# Substitutions in a minibinder against a DUF2442 domain-containing protein

The target was a DUF2442 domain-containing protein from the FCB group.

Target sequence: MDNGEIREALLRGYDKVRWLDEAKRLECHRPSILDIRFDESHMHVYLDDDRGISVPLRWYPRLYFGSPEDRADWELWCHESEDVYDVIAWETLDEHIRLESLLAGRASRESVTSIRRWLKGERLYEVYDE

Starting minibinder: SRKLSPQQLHYVGKETIYYLRDQGYSDAEIAAAIENPDFVKEVAKRELGVDFDDDPGQFAAFVYQLKKLAKIML

Co-folded model of the target and the binder:
């Protein structure tokens, strides 16, 4: 058996075992968001399990129509537990994105009517207290 | 359980409405559904993992946020 045949045999066995074990581990663990970066068309979300998720900004109209400064002004919240950062919150944009939604490939579910109200200057934040 | 801020309750309210849309509820059906406190409490608990059973004051604040959201989102 030459080196090429040995390598292929090891890769087949290794790939099968590693993917099964890793998938089981990831299914049982809730990763946290570590960081978020933007380019002209996408948001890039980096997780503490070494994965990155990229989504189009146009999937989230408040981000898409927001200024670069407003998009960058995010904070991380815990939803599922007190030590898992799995929500991105933008106070100025009034936008919230769960990691679960990013993993599922879900875009914003905001109606066009709601987006239009936001673009006209209507702010739910100012109504919270009254 | 955890005490949520008004902004966090607003977020949970948005996620509740979005969940109902994902399930095929029309805006009229969502408006009717949020008038049933036991129903929206169960949706928040079962689908969002937010349990209001032990904090009636926080639940009242959540319902208040939901009704405000309905005026804008529906």
């Amino acid at each position: 058996m030459d080196n090429g045949e040995i390598r292929e045999a090891l890769l087949r066995g290794y790939d099968k075992v590693r993917w099964l074990d890793e998938a089981k581990r990831l299914e049982c663990h809730r990763p946290s968001i570590l960081d978020i970066r933007f380019d002209e068309s996408h948001m890039h979300v980096y997780l503490d399990d070494d994965r990155g998720i990229s989504v189009p900004l146009r999937w989230y109209p408040r981000l898409y129509f927001g200024s670069p400064e407003d998009r960058a002004d995010w904070e991380l919240w815990c939803h599922e537990s007190e030590d898992v950062y799995d929500v991105i919150a933008w106070e100025t944009l009034d936008e919230h994105i769960r990691l679960e939604s990013l993993l599922a490939g879900r875009a914003s579910r905001e109606s066009v009517t709601s987006i239009r109200r936001w673009l006209k200057g209507e702010r739910l934040y100012e109504v919270y207290d009254e | 359980s955890r005490k949520l801020s008004p902004q966090q309750l607003h977020y949970v309210g948005k996620e509740t409405i979005y969940y109902l849309r994902d399930q095929g509820y029309s805006d009229a059906e969502i408006a009717a559904a949020i008038e049933n406190p036991d129903f929206v409490k169960e949706v928040a608990k079962r689908e969002l993992g937010v349990d209001f059973d032990d904090d009636p004051g926080q639940f009242a604040a959540f319902v208040y946020q939901l009704k405000k959201l309905a005026k804008i989102m529906l």

All structures and binding effects here, however plausible, were computed rather than measured.

## Helices 1, 3 and 4 and the N-terminal loop

Round 1 made D22E and E47L in the starting design, the first template. Binder D22 had formed a salt bridge with target R109, and binder E47 had grazed target R98. The model expected binding to fall sharply. E22 kept the bridge and L47 made no stable contact, while binder R21 and K71 lost hydrogen bonds. The longer acid may have disturbed the fit.

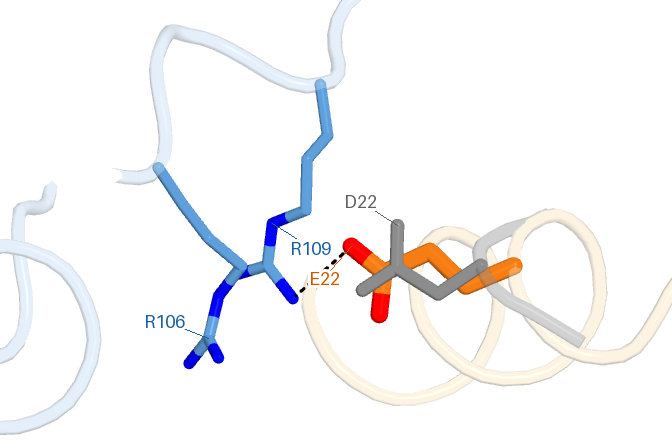
D22E beside target R106 and R109, with the old side chain gray, the new one orange and target residues blue. These views use one predicted model apiece and draw its polar contacts as dashes; the text follows the consensus of the predictions, so the two can differ.

Round 2 combined K14H and K68F. Binder K14 had formed a salt bridge with target D94 and hydrogen bonds to its backbone and target H96; binder K68 had packed against target V127 and bonded to its backbone. The variant was expected to bind far more weakly than the template. It could not be placed reliably, perhaps because histidine lacks lysine's reach and dependable charge.

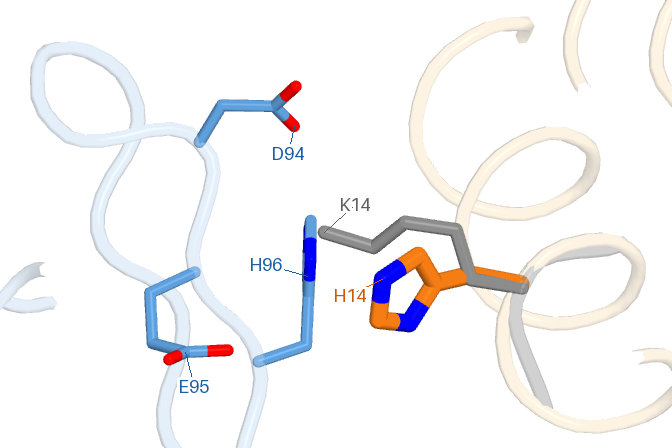
K14H overlaid on the template's pose, near target D94, E95 and H96.

Round 3 made R2Q and L48D. Binder R2 had hydrogen-bonded to the backbone of target C78 and H79 and touched E82, while binder L48's backbone had bonded to target H79. Predicted binding was badly impaired. D48 retained its bond, but Q2 disengaged and binder Y11 lost its bond to target H79, suggesting that this edge had loosened.

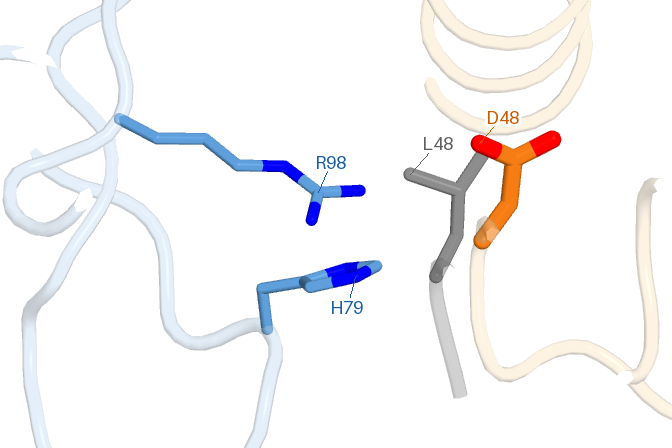
L48D near target H79 and R98.

Round 4 paired Y11K with D22S. Binder Y11 had nestled among target W77, H79, V87, H96 and R98, and binder D22 had paired with target R109. The modelled complex seemed much more loosely bound. No dependable pose emerged; losing both a well-packed ring and a salt bridge was a plausible cause.

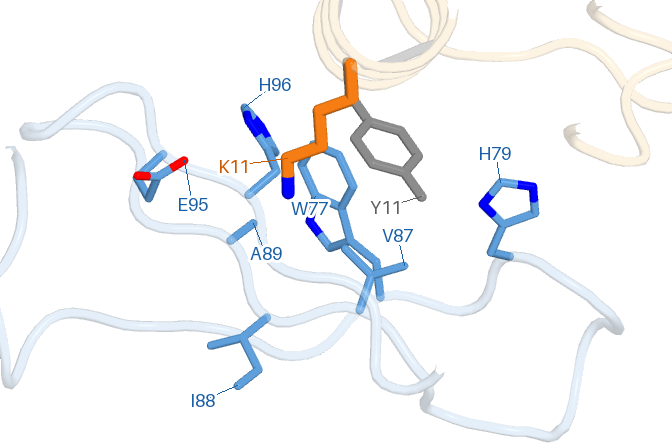
Y11K overlaid on the template's pose, near target W77, H79, V87 and H96.

Round 5 made Y11F, K14Y, R21Q and L48M. Binder Y11 and L48 had hydrogen-bonded to target H79, K14 to target D94 and H96, and R21 to the backbone of target R109. In simulations, the variant bound far less favorably. Its placement was uncertain, possibly because a hydroxyl and two positive charges vanished together.

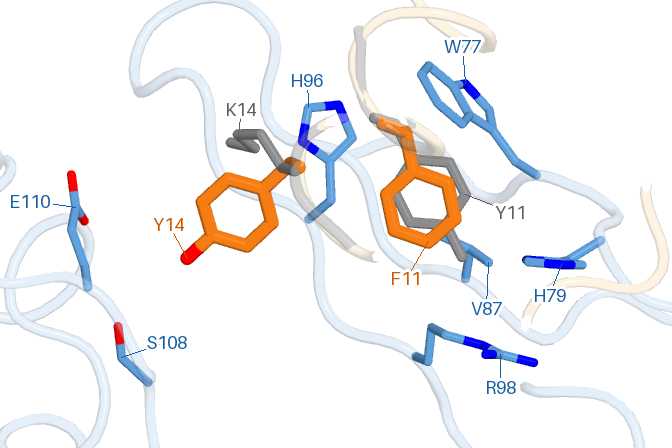
Y11F and K14Y overlaid on the template's pose, near target W77, H79, H96 and E110.

Round 6 introduced Y11S, E47D, K71R and I72L. Binder Y11 had filled the site beside target W77, and E47 had brushed target R98. The binder's K71 and I72 backbones had bonded to target R117, with I72 also touching target L124. The model expected a steep drop in binding and found no reliable arrangement. Serine probably left the tyrosine's site largely empty.

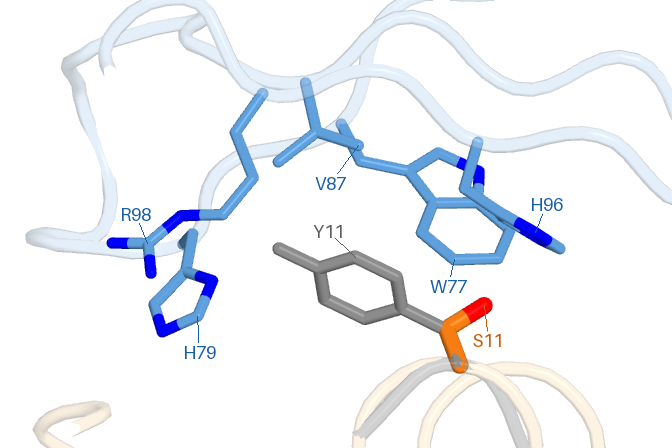
Y11S overlaid on the template's pose, near target W77, V87 and H96.

Round 7 made E15Q, K68R, L69V and M73F. Binder E15 had contacted target R98 and R109, and K68 target V127. Binder L69 had only skimmed target L124, and M73 target S111, S114 and R117. The variant was predicted to bind more strongly, and it became the template. F73 packed against target R62, D94 and E110, while R68 bonded to the backbone of target E126 and lay against V127 and Y128. Q15 gave up the salt bridge, and V69 made no stable contact. The ring's added packing may have helped, though no substitution was isolated.

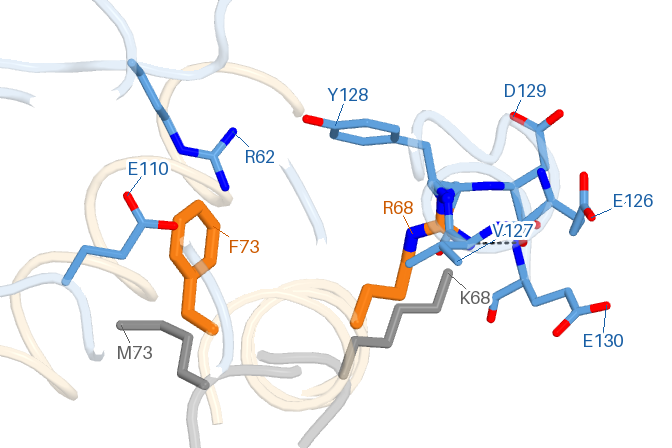
K68R and M73F near target R62, E110, E126, V127 and Y128.

## The sites around target W77, D94 and V127

Round 8 made Y11H and Y64E. Binder Y11 had occupied the site by target W77, and Y64 had lightly touched target Y128 and D129. Binding was predicted to be severely impaired. H11 preserved most of the tyrosine's contacts, including the hydrogen bond, and E64 made no lasting ones. The contacts did little to explain so large a loss.

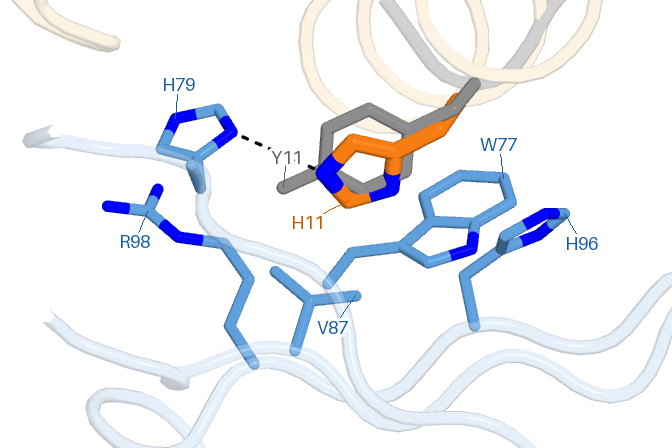
Y11H among target W77, H79, V87, H96 and R98.

Round 9 combined Y11E and F73L, replacing the binder rings that had rested on target W77 and R62, respectively. The computed complex seemed far looser, with no trustworthy pose. Glutamate probably suited the partly hydrophobic site poorly, and leucine offered no flat face.

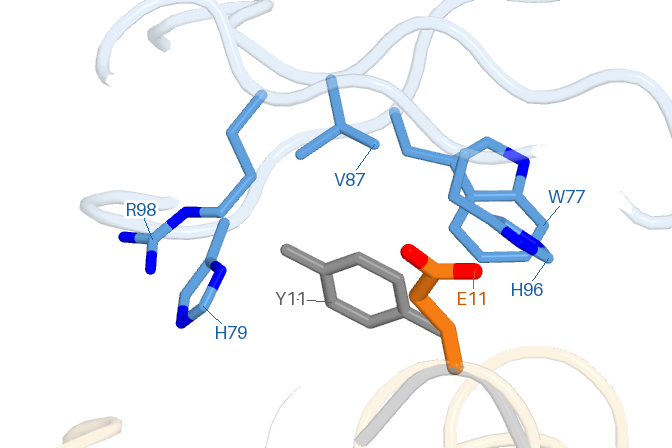
Y11E overlaid on the template's pose, near target W77, V87 and R98.

Round 10 made D27A and R68L. Binder D27 had grazed target S111, and R68 had engaged target E126, V127 and Y128. In simulations, the variant bound about as favorably as the template, which was kept. A27 made no stable contact and L68 only faint ones, but binder L48 gained packing on target H79, and I72 a bond to target S114. The arginine's contacts appeared dispensable.

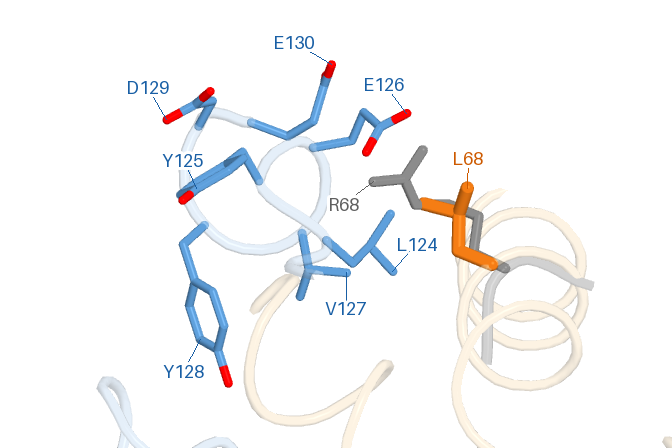
R68L beside target L124 through E130.

Round 11 introduced R2P, K14H, L48T and R68T. Binder R2 and L48 had bonded to target H79, K14 to target D94 and H96, and R68 to target E126. The model expected binding to fall greatly. As in round 2, no credible pose formed, casting suspicion on the shared K14H.

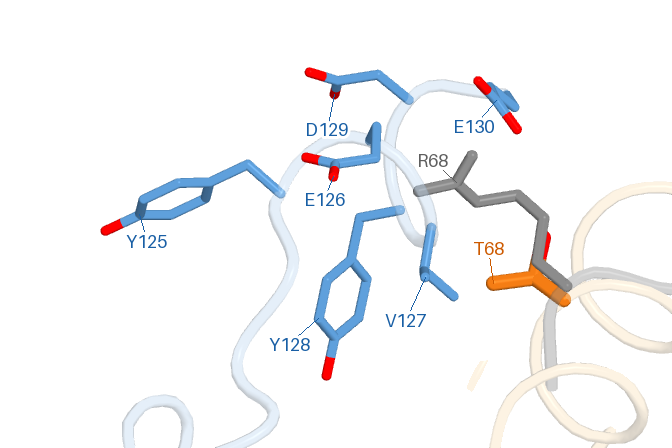
R68T overlaid on the template's pose, near target E126, V127 and Y128.

Round 12 paired R2Q with F73R. Binder R2 had bonded to the backbone of target C78 and H79, and F73 had covered target R62, D94 and E110. Much weaker binding was predicted. Q2 again disengaged, and R73 made only a backbone bond to target S111, so both sites probably suffered.

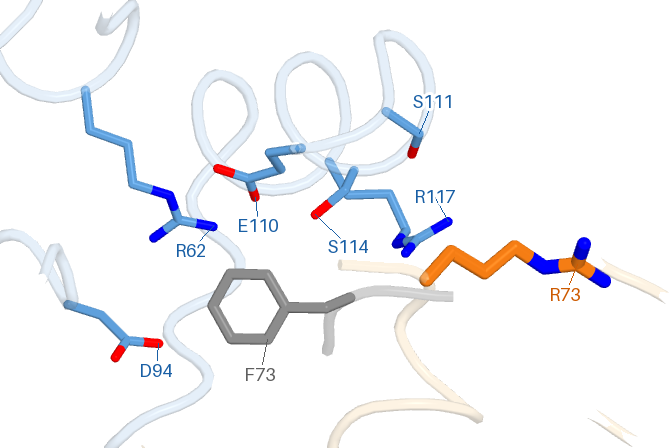
F73R near target R62, D94, E110 and S111.

Round 13 made Q15L, R21D, D27T and R68M. Binder Q15 had touched target R98, R21 and R68 had bonded to the backbone of target R109 and E126, respectively, and D27 had brushed target S111. Modelled binding was heavily impaired, and the pose was unresolved. Aspartate could not donate the arginine's hydrogen bond, which may have contributed.

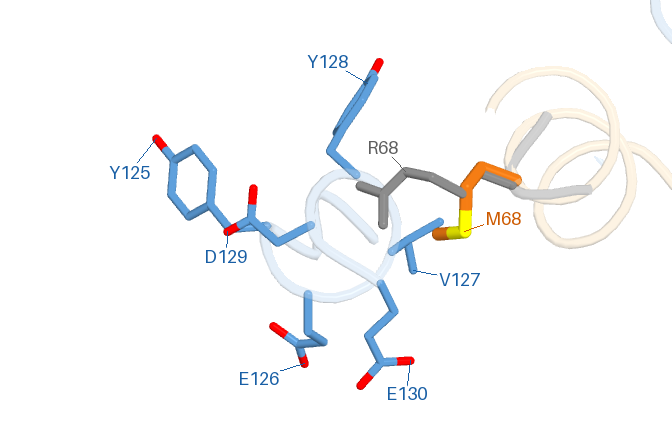
R68M overlaid on the template's pose, near target E126, V127 and Y128.

Round 14 combined K14R and R68E. Binder K14 had engaged target D94 and H96, and R68 target E126 through Y128. The predicted complex seemed more loosely bound. R14 formed salt bridges with target D94, E95 and E110, but left H96 and approached the like-charged R62. E68 merely skimmed target Y125, and binder H10 and F73 stopped packing on target D94. Repulsion and crowding may have outweighed the added bridges.

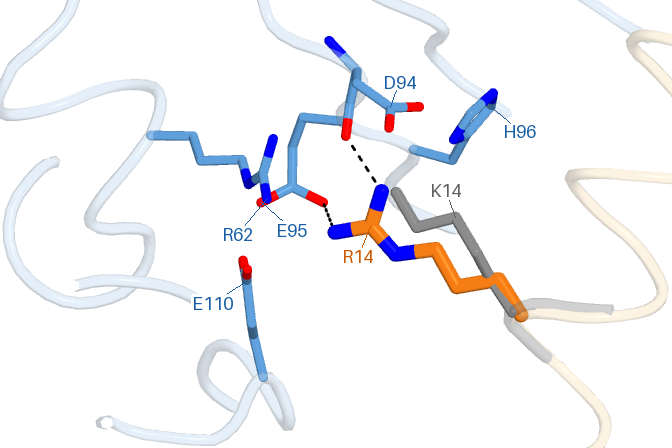
K14R among target R62, D94, E95, H96 and E110.

## The two ends of the binder

Round 15 made Q7F and Y11H, at binder positions that had both leaned on target W77. In simulations, the variant bound far less favorably. It adopted a different pose, with F7 against target L34, D35 and Y46 and H11 disengaged. The smaller ring at position 11 may have anchored the helix less securely.

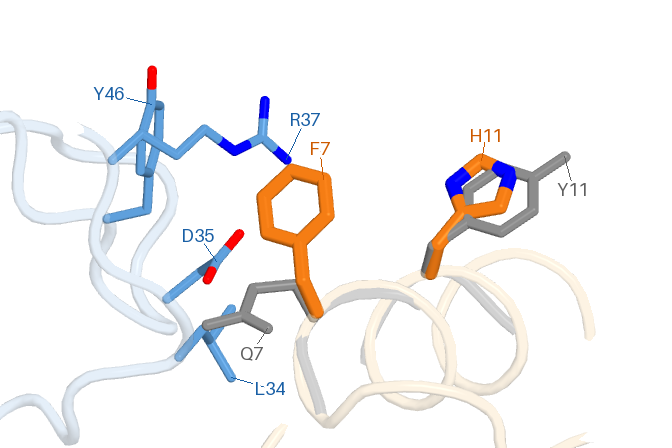
Y11H and Q7F near target L34, D35 and Y46, with the old binder overlaid on the new pose.

Round 16 introduced Q8W and K71Y. Binder Q8 had rested on target W77, and K71 had grazed target R117. The model expected binding to rise, and this variant became the template. W8 spread across target W77, C78 and H79, Y71 packed on target L124, and binder K3 gained a bond to the backbone of target H79. Either ring may have helped by burying more surface.

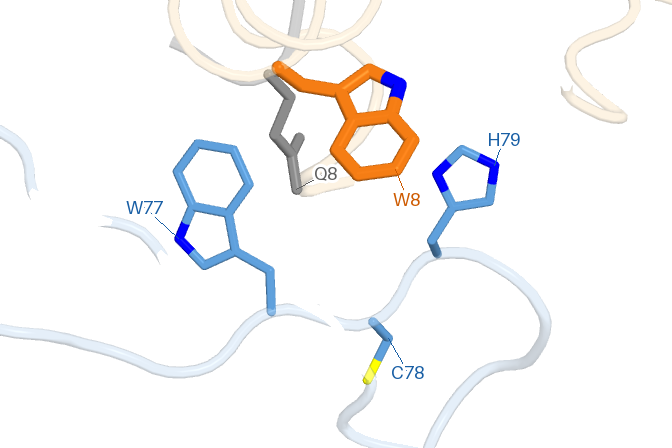
Q8W beside target W77, C78 and H79.

Round 17 made K3W, R21W, Y64F and R68L. Binder K3, R21 and R68 had bonded to the backbone of target H79, R109 and E126, respectively, and Y64 had touched target E130. The variant was predicted to bind far more weakly. W3, W21 and L68 traded those bonds for packing, F64 disengaged, and binder Q7 and W8 lost contacts with target W77 and C78, respectively. Since round 10 had tolerated R68L, the other substitutions were likelier causes.

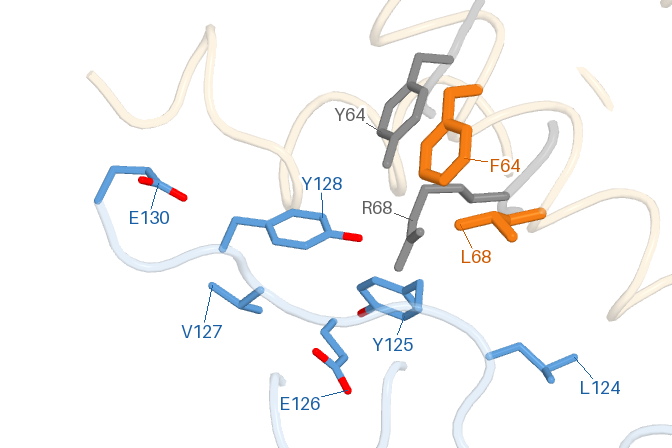
R68L and Y64F near target Y125, E126, Y128 and E130.

Round 18 paired R68V with Y71I. Binder R68 had bonded to the backbone of target E126, and Y71 had lain against target L124. Predicted binding improved, making this the template. V68 packed on target Y125, and I71 on both L124 and Y125. The compact, branched side chains probably suited this hydrophobic patch together.

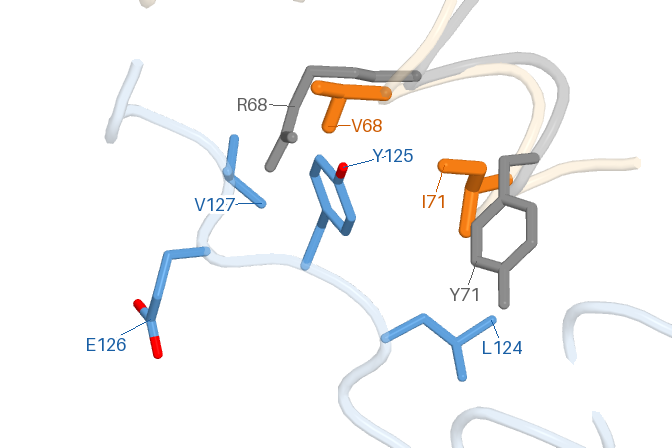
R68V and Y71I beside target L124 through V127.

Round 19 made R21H and F73Y. Binder R21 had bonded to the backbone of target R109, and F73 had packed on target R62, D94 and E110. The modelled complex seemed less tightly bound. Y73 hydrogen-bonded to target D94, but H21 disengaged, binder H10 stopped packing on D94, and binder K3 lost its bond to target H79. The new hydroxyl apparently did not repay these losses.

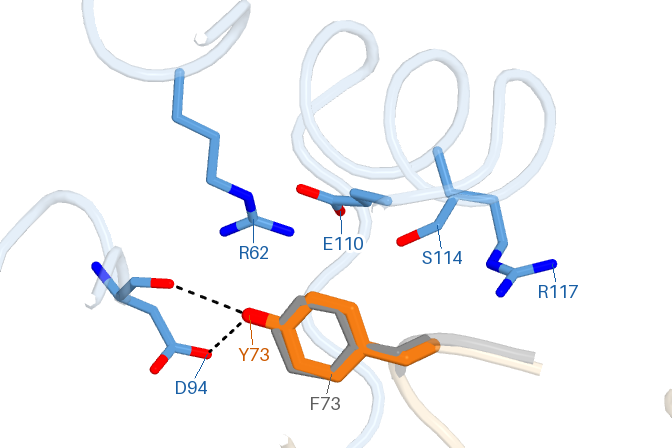
F73Y near target R62, D94 and E110.

## What the target wants from a binder

The round 18 design was best overall, with a confidently modelled interface and far stronger predicted binding than the start. It carried Q8W, E15Q, K68V, L69V, K71I and M73F.

Final minibinder: SRKLSPQWLHYVGKQTIYYLRDQGYSDAEIAAAIENPDFVKEVAKRELGVDFDDDPGQFAAFVYQLKVVAIIFL

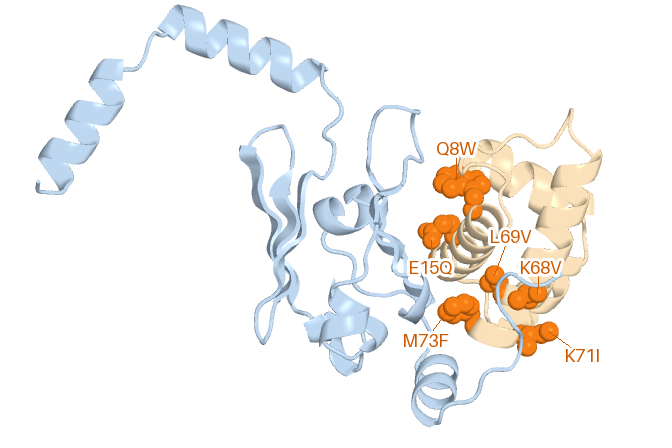
The final complex, with the target pale blue, the binder pale orange and side chains differing from the start as orange spheres.

The predictions favored a helix 1 anchored by binder Y11, whose hydrogen-bonding ring sat among target W77, H79, V87, H96 and R98, and by binder K14, which reached target D94 and H96. They also favored keeping binder R2 near target E75 and W77, R21 at the backbone of target R109, and D22 paired with target R106 and R109. Binder H10 and Y18 contributed packing but were never varied.

Predicted gains accompanied hydrophobic additions at the edges: tryptophan at binder position 8 over target W77 through H79, branched aliphatics at 68 and 71 against target L124 and Y125, and phenylalanine at 73 against target R62, D94 and E110.

The predictions argued against replacing binder R2, Y11, K14, R21, D22 or F73, even conservatively, and against bringing positive charge close to target R62. Because substitutions always came in groups, each preference remained an inference.